The target is a bacterial transporter, or possibly one domain of it.

Target sequence: MADDIASDGNEDELEVTVNINTADAETLASVLDGVGLSRAHAIVTYREDHGLFYSAEELSAVRGVGITTVQKNVSKIVTE

The starting design is a 94-residue minibinder: LLERIERFSPRMVREVKRFYEEKITTPEEKEFAESFMRRFFRVQEIMKERLMEEMEEADEEEQEELVDIFEELGRQDMNRMFEIIEREVERLNQ

Co-folded model of the target and the binder:
């Protein structure tokens, strides 16, 4: 499913991706639909406390990031 | 819906156990896989807690959709864990 897109986001016109392990809160909030700056900071705090995300789906573990929000953004997320 | 949520974790345990038995052999592989699997199941429990919080504010139709998404994300997360472990097993066997 995600591999049908073939790009990692450095030159995409219609697809923007974000590395949730390296991006700062401002970038996360800018790219992820339904994620404001407060939730983006929670994402950064989570990876500092629990270690780097191994999957986009792990974002569902961050308080305030709902599972529907994660599902809508899964194709935009990379972990490496 | 509650029964689906409660049955999901045992179902995943069986799949993870089978993967472990089929793919993991050396002490180095076991150490990596077991550490990762413990994290995976901790994450699954947290995801379940977040689901239950979302369901409190949802109507019946929304709750069914939330459970569907929860199961789908859980399976995708499990498959991602398997991919990562397989990649590490290949690296260790080179």
């Amino acid at each position: 499913m995600a591999d049908d897109i073939a790009s990692d986001g450095n030159e995409d016109e219609l697809e923007v991706t974000v590395n949730i392990n390296t991006a700062d809160a401002e970038t996360l909030a800018s790219v992820l639909d339904g994620v404001g700056l407060s939730r983006a900071h929670a994402i950064v705090t989570y990876r500092e406390d629990h270690g780097l995300f191994y999957s986009a789906e792990e974002l569902s573990a961050v308080r305030g990031v709902g599972i529907t929000t994660v599902q809508k953004n899964v194709s935009k997320i990379v972990t490496e | 819906l509650l029964e689906r949520i409660e049955r999901f974790s045992p179902r995943m345990v069986r799949e993870v156990k089978r993967f472990y038995e089929e793919k993991i052999t050396t002490p180095e592989e076991k150490e990596f896989a077991e550490s990762f699997m413990r994290r995976f199941f901790r994450v699954q429990e947290i995801m379940k807690e977040r689901l239950m919080e979302e369901m409190e504010e949802a109507d019946e139709e929304e709750q069914e959709e939330l459970v569907d998404i929860f199961e789908e994300l859980g399976r995708q997360d499990m498959n991602r864990m398997f991919e990562i472990i397989e990649r590490e097993v290949e690296r260790l066997n080179q």

The site spans target residues Y46 to Q71, plus T79 and E80, across helices and loops. The binder faces it with helices 2 and 3. All structures and binding effects here are computed, not measured. Each candidate mutates the template, the best design so far, and its mutations are discarded unless it becomes the new template.

## Candidate 1

Q: Is the R42→F, L66→D variant predicted to hold the target more tightly?

A: Seemingly not; its grip loosens greatly. Binder R42 only grazes target H50, while binder L66 rests against target I67, a hydrophobic partner that may suit aspartate poorly. The variant cannot be placed reliably, so its contacts are unknown.

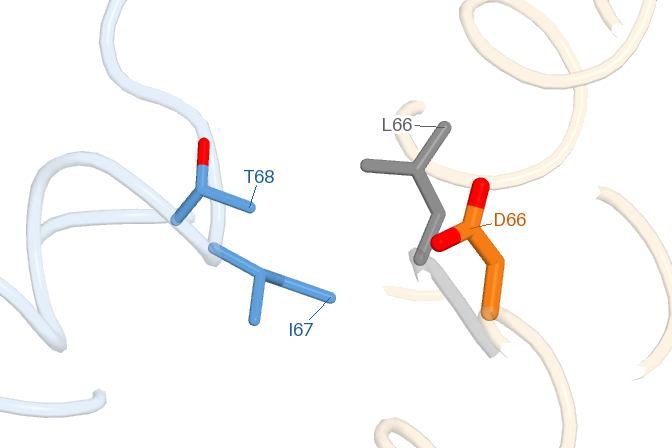
Binder L66→D beside target I67 and T68, with the old side chain gray, the new one orange and target residues blue. Here and below, any dashes link polar atoms that lie close in one sampled model; the text counts only contacts that most of the models share.

## Candidate 2

Q: Is V43→M with R50→E expected to enhance or reduce affinity?

A: It is expected to reduce it sharply. Binder V43 touches target E58, and binder R50 lies against the like-charged target R63. Glutamate looks complementary there, but no dependable binding geometry emerges to explain the loss.

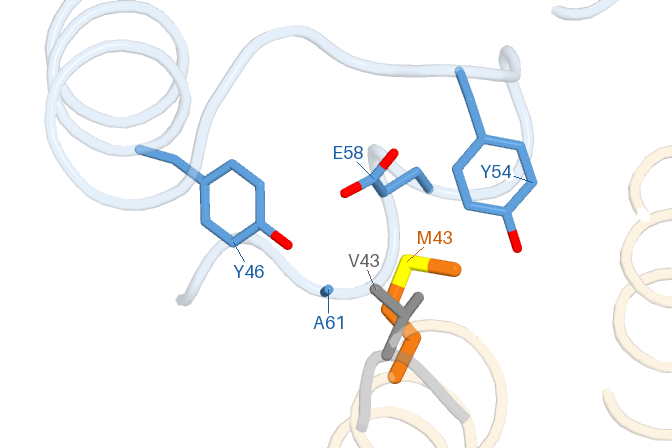
Binder V43→M with target Y46, Y54, E58 and A61.

## Candidate 3

Q: I need a binder at least as good as the template. Does M47→K with E53→L clear that bar?

A: No, it is predicted to fall far short. Binder residue 47 shifts from target S60 to A61. Uncharged L53 gives up the salt bridge to target R63, and binder R87 loses its bridge to target E80. Both losses plausibly contribute.

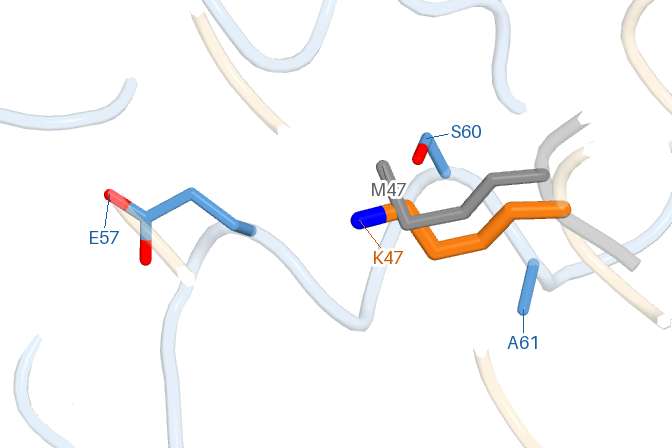
Binder M47→K with target E57, S60 and A61.

## Candidate 4

Q: In which direction do R42→N and I69→S push predicted binding?

A: Downward. Binder N42 makes no lasting contact. Binder I69 nestles against target I67, T68 and Q71, whereas serine offers just a hydrogen bond to Q71, probably a poor trade for that hydrophobic cover.

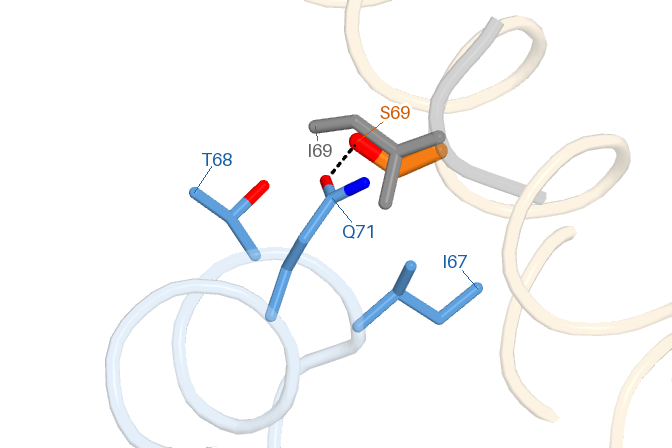
Binder I69→S with target I67, T68 and Q71.

## Candidate 5

Q: Does the F40→Y, E53→Q variant grip more tightly in the model?

A: Seemingly not; its grip loosens. Either ring at binder position 40 merely brushes target Y54. Neutral Q53 drops the salt bridge to target R63, which may outweigh new hydrogen bonds from binder R50 to the target backbone.

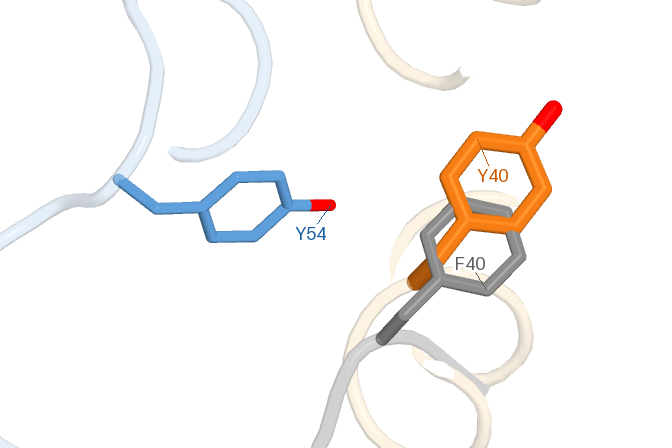
Binder F40→Y with target Y54.

## Candidate 6

Q: Should R39→F with I46→T be affinity-enhancing or affinity-reducing?

A: It is expected to be reducing. Binder R39 hydrogen-bonds to the backbone of target H50, G51 and L52 and forms a salt bridge with target E58. Phenylalanine touches target Y54 and E58 but supplies none of those bonds, a likely cost. Binder T46 keeps isoleucine's contact with target A61.

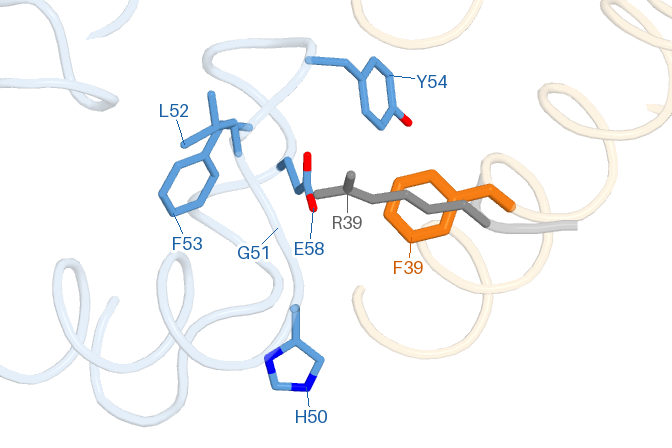
Binder R39→F with target H50, G51, L52, Y54 and E58.

## Candidate 7

Q: Does L73→F with D77→L at least match the template?

A: Yes, it is predicted to surpass it, and becomes the template. Binder F73 retains leucine's contacts with target E57, I67 and V70 and adds S60 and Q71. Binder L77 forfeits aspartate's hydrogen bonds to target Y54 and S55 but removes a negative charge beside target E57. Fuller packing and less repulsion could both help.

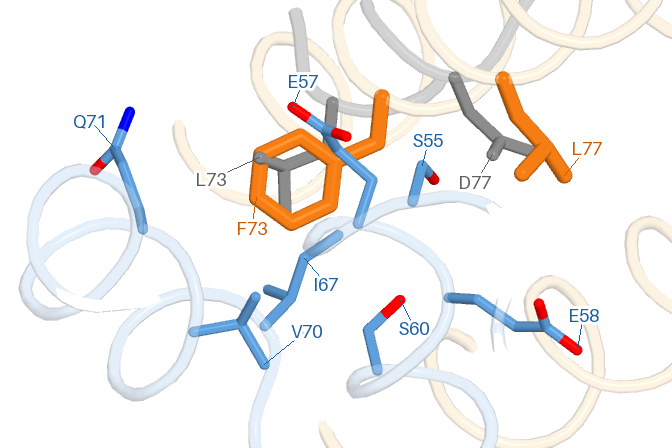
Binder L73→F and D77→L with target S55, E57, E58, S60, I67, V70 and Q71.

## Candidate 8

Q: Which way do V43→Y and I84→V move modelled binding?

A: Steeply downward. Binder Y43 still touches target E58, adding contact with A61 and a hydrogen bond to S60. However, the shorter binder V84 loses target Y54, and the binder's E53 bridge to target R63 disappears. The ring may be shifting the helix.

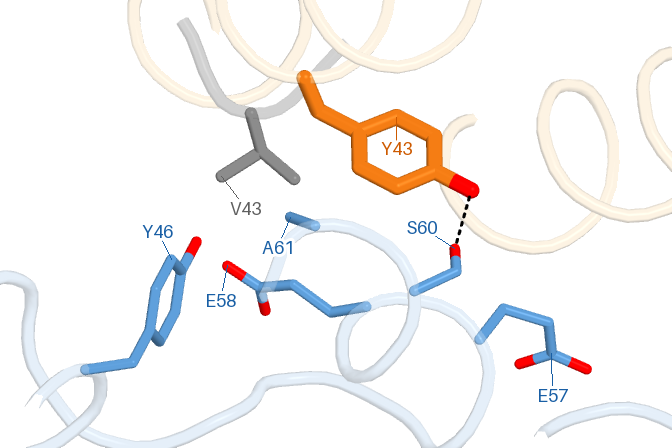
Binder V43→Y with target E57, E58, S60 and A61.

## Candidate 9

Q: Is a tighter hold predicted for R39→L with I69→R?

A: Seemingly not; the hold is far looser, and the variant's placement is uncertain. Binder L39 cannot reproduce arginine's bonds to the target backbone and E58, while binder R69 puts a charge where isoleucine meets target I67. Either could be responsible.

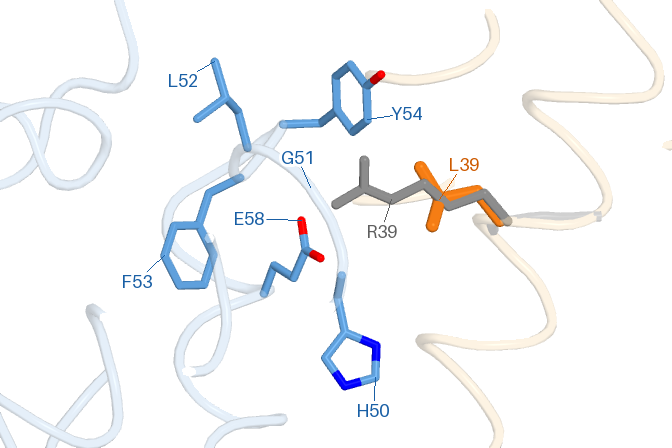
Binder R39→L, laid onto the template's pose, with target H50, G51, L52, Y54 and E58.

## Candidate 10

Q: Is F36→M with Q76→A expected to raise or lower affinity?

A: It is expected to raise it, and this becomes the template. Binder residue 36 still lies against target Y54, and binder residue 76 against target E57. Flexible methionine or compact alanine may fit more comfortably, but the unchanged partners leave the gain unexplained.

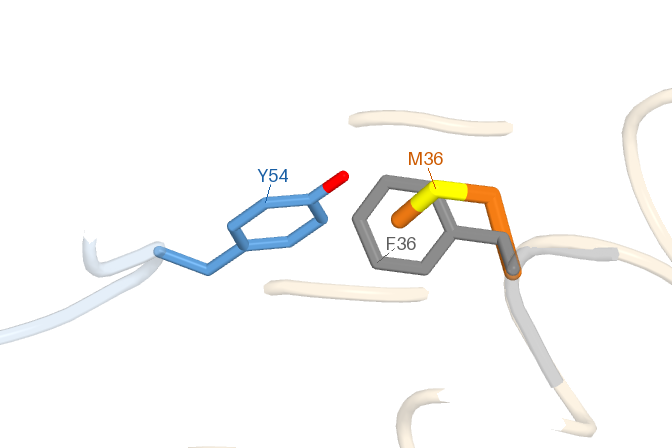
Binder F36→M with target Y54.

## Candidate 11

Q: Does R50→K with L77→N clear the bar set by the template?

A: No, it is predicted to fall well short. Binder K50 leaves target A61 and R63 to hydrogen-bond with the backbone of S60, V62 and V65. Binder N77 bonds to target S55, which leucine only skims. These gains apparently fail to offset the losses, including binder E53's bridge to target R63.

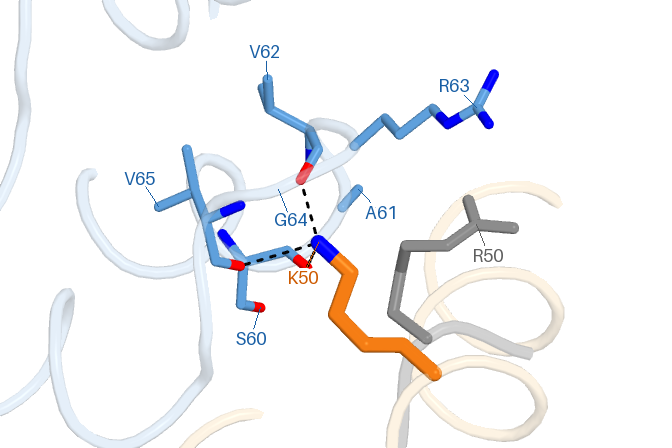
Binder R50→K with target S60, A61, V62, R63 and V65.

## Candidate 12

Q: Where do E54→H and L77→E send computed binding?

A: Downward. Binder E54 touches target G66 and hydrogen-bonds to the backbone of I67, and histidine does neither. Binder E77 brings a negative charge close to target E58, probably adding repulsion.

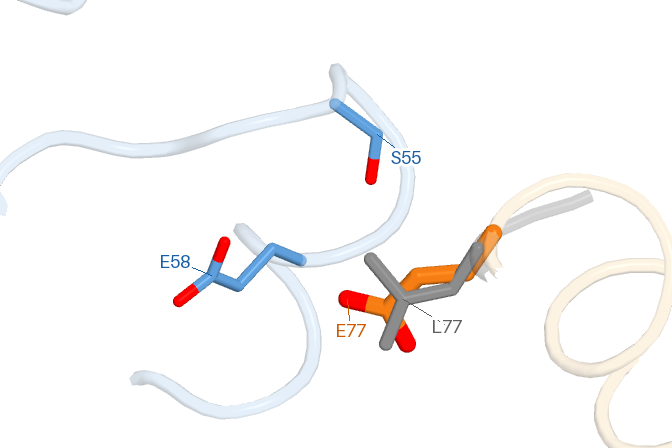
Binder L77→E with target S55 and E58.

## Candidate 13

Q: Is the E54→Y, F73→S variant modelled as holding on more tightly?

A: Seemingly not; its grip is much weaker, with no trustworthy bound arrangement. Binder Y54 lacks the carboxylate suited to the backbone of target I67, and binder S73 is presumably too small to cover the target patch around I67 and V70.

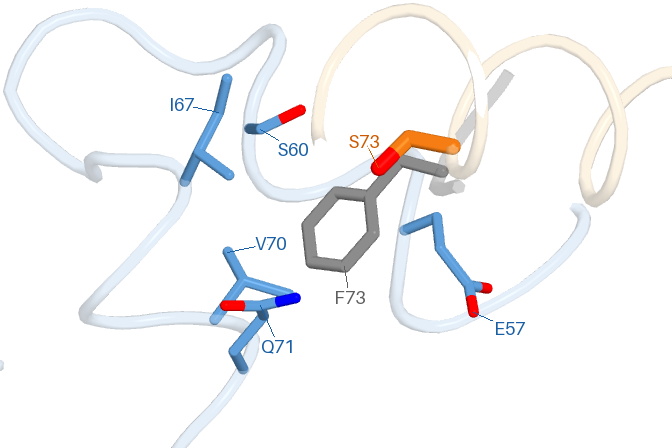
Binder F73→S with target E57, S60, I67, V70 and Q71.

## Candidate 14

Q: Would R39→T with M47→S enhance or reduce affinity?

A: It is expected to reduce it greatly. Binder T39 hardly reaches target E58, losing arginine's salt bridge and its bond to the backbone of target L52. Binder S47 loses methionine's contact with target A61. Nothing appears to replace either long side chain.

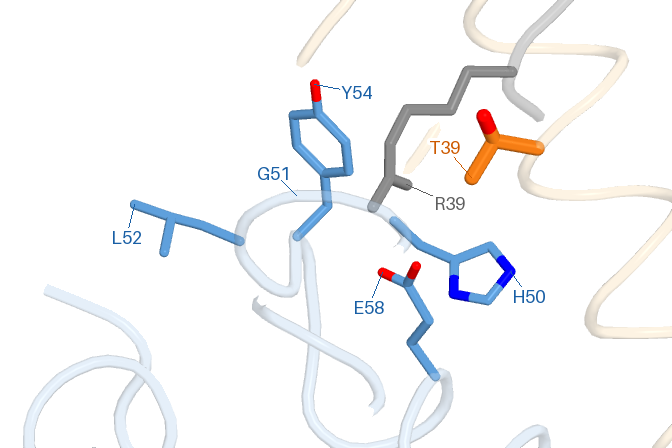
Binder R39→T with target H50, G51, L52, Y54 and E58.

## Candidate 15

Q: Is E65→R with F73→L at least as good as the template?

A: No, it is predicted to fall short. Binder residue 65 goes from no lasting contact to grazing target T68. Binder L73 keeps target E57, I67 and V70 but loses S60 and Q71. That suggests the ring matters, although the accompanying mutation prevents a clean test.

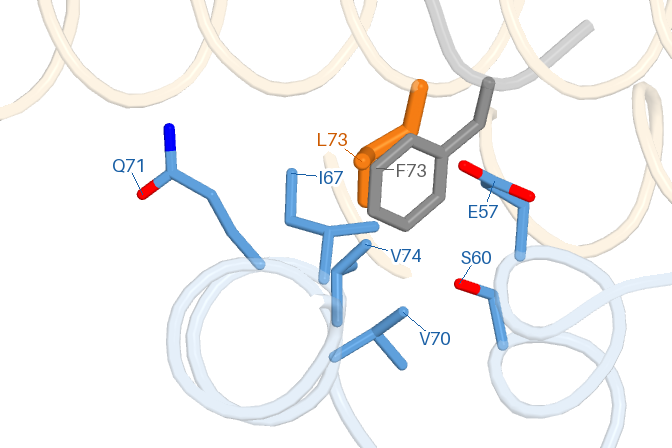
Binder F73→L with target E57, S60, I67, V70 and Q71.

## Candidate 16

Q: In which direction do R39→G and V43→R push predicted binding?

A: Upward, making this the template. Binder G39 gives up arginine's bonds, but binder R43 takes them over. Where valine only touched target E58, R43 forms a salt bridge with it, leans on target Y54 and hydrogen-bonds to the backbone of target H50 and L52. The arginine effectively moves one helical turn, which may explain why losing R39 is tolerated here.

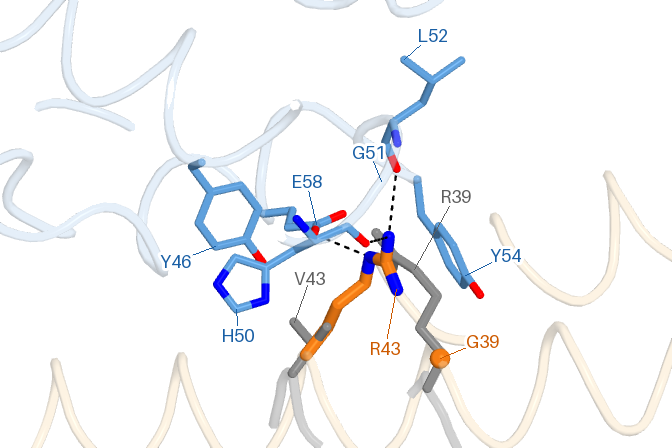
Binder V43→R and R39→G with target H50, G51, L52, Y54 and E58.

## Candidate 17

Q: Is the F40→Y, I69→E variant predicted to grip more tightly?

A: Seemingly not; its grip loosens greatly. Binder residue 40 remains marginal to target Y54. Binder E69 keeps isoleucine's contacts with target I67 and Q71 and adds a hydrogen bond to Q71. The contacts do not explain the drop, though partly burying a charge could be costly.

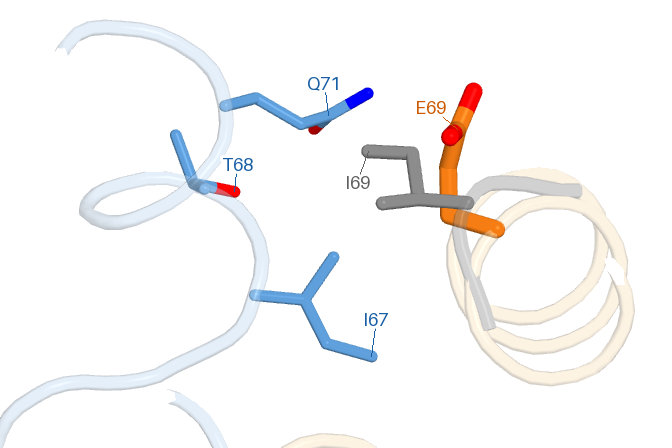
Binder I69→E with target I67, T68 and Q71.

## What this target wants

The best design is candidate 16, carrying F36→M, R39→G, V43→R, L73→F, Q76→A and D77→L. It is predicted to bind far better than the start, with a confidently modelled interface.

Final sequence: LLERIERFSPRMVREVKRFYEEKITTPEEKEFAESMMRGFFRRQEIMKERLMEEMEEADEEEQEELVDIFEEFGRALMNRMFEIIEREVERLNQ

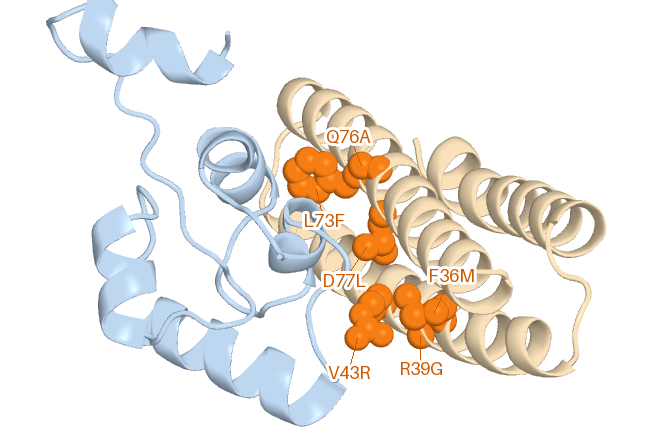
The final complex, with the target pale blue, the binder pale orange and side chains that differ from the start as orange spheres.

Because mutations come in pairs, individual preferences are inferences. The predictions favor an arginine that reaches target E58 and the backbone around target L52, best supplied from binder position 43 with glycine at 39. They favor hydrophobic cover of the target: binder F73 and I69 around I67, binder I46 and M47 against A61, and binder M36, L77 and M81 around Y54. Small binder A76 sits against target E57.

Among polar contacts, the predictions favor keeping binder E53 and R50 beside target R63, binder E54 at the backbone of target I67, and binder R80 and R87 paired with target E80.

They disfavor removing the arginine near target E58 without a replacement, placing acids at binder position 77, shrinking F73, and putting polar or charged side chains at binder positions 47 and 69. An extra hydrogen bond alone does not signal better predicted binding.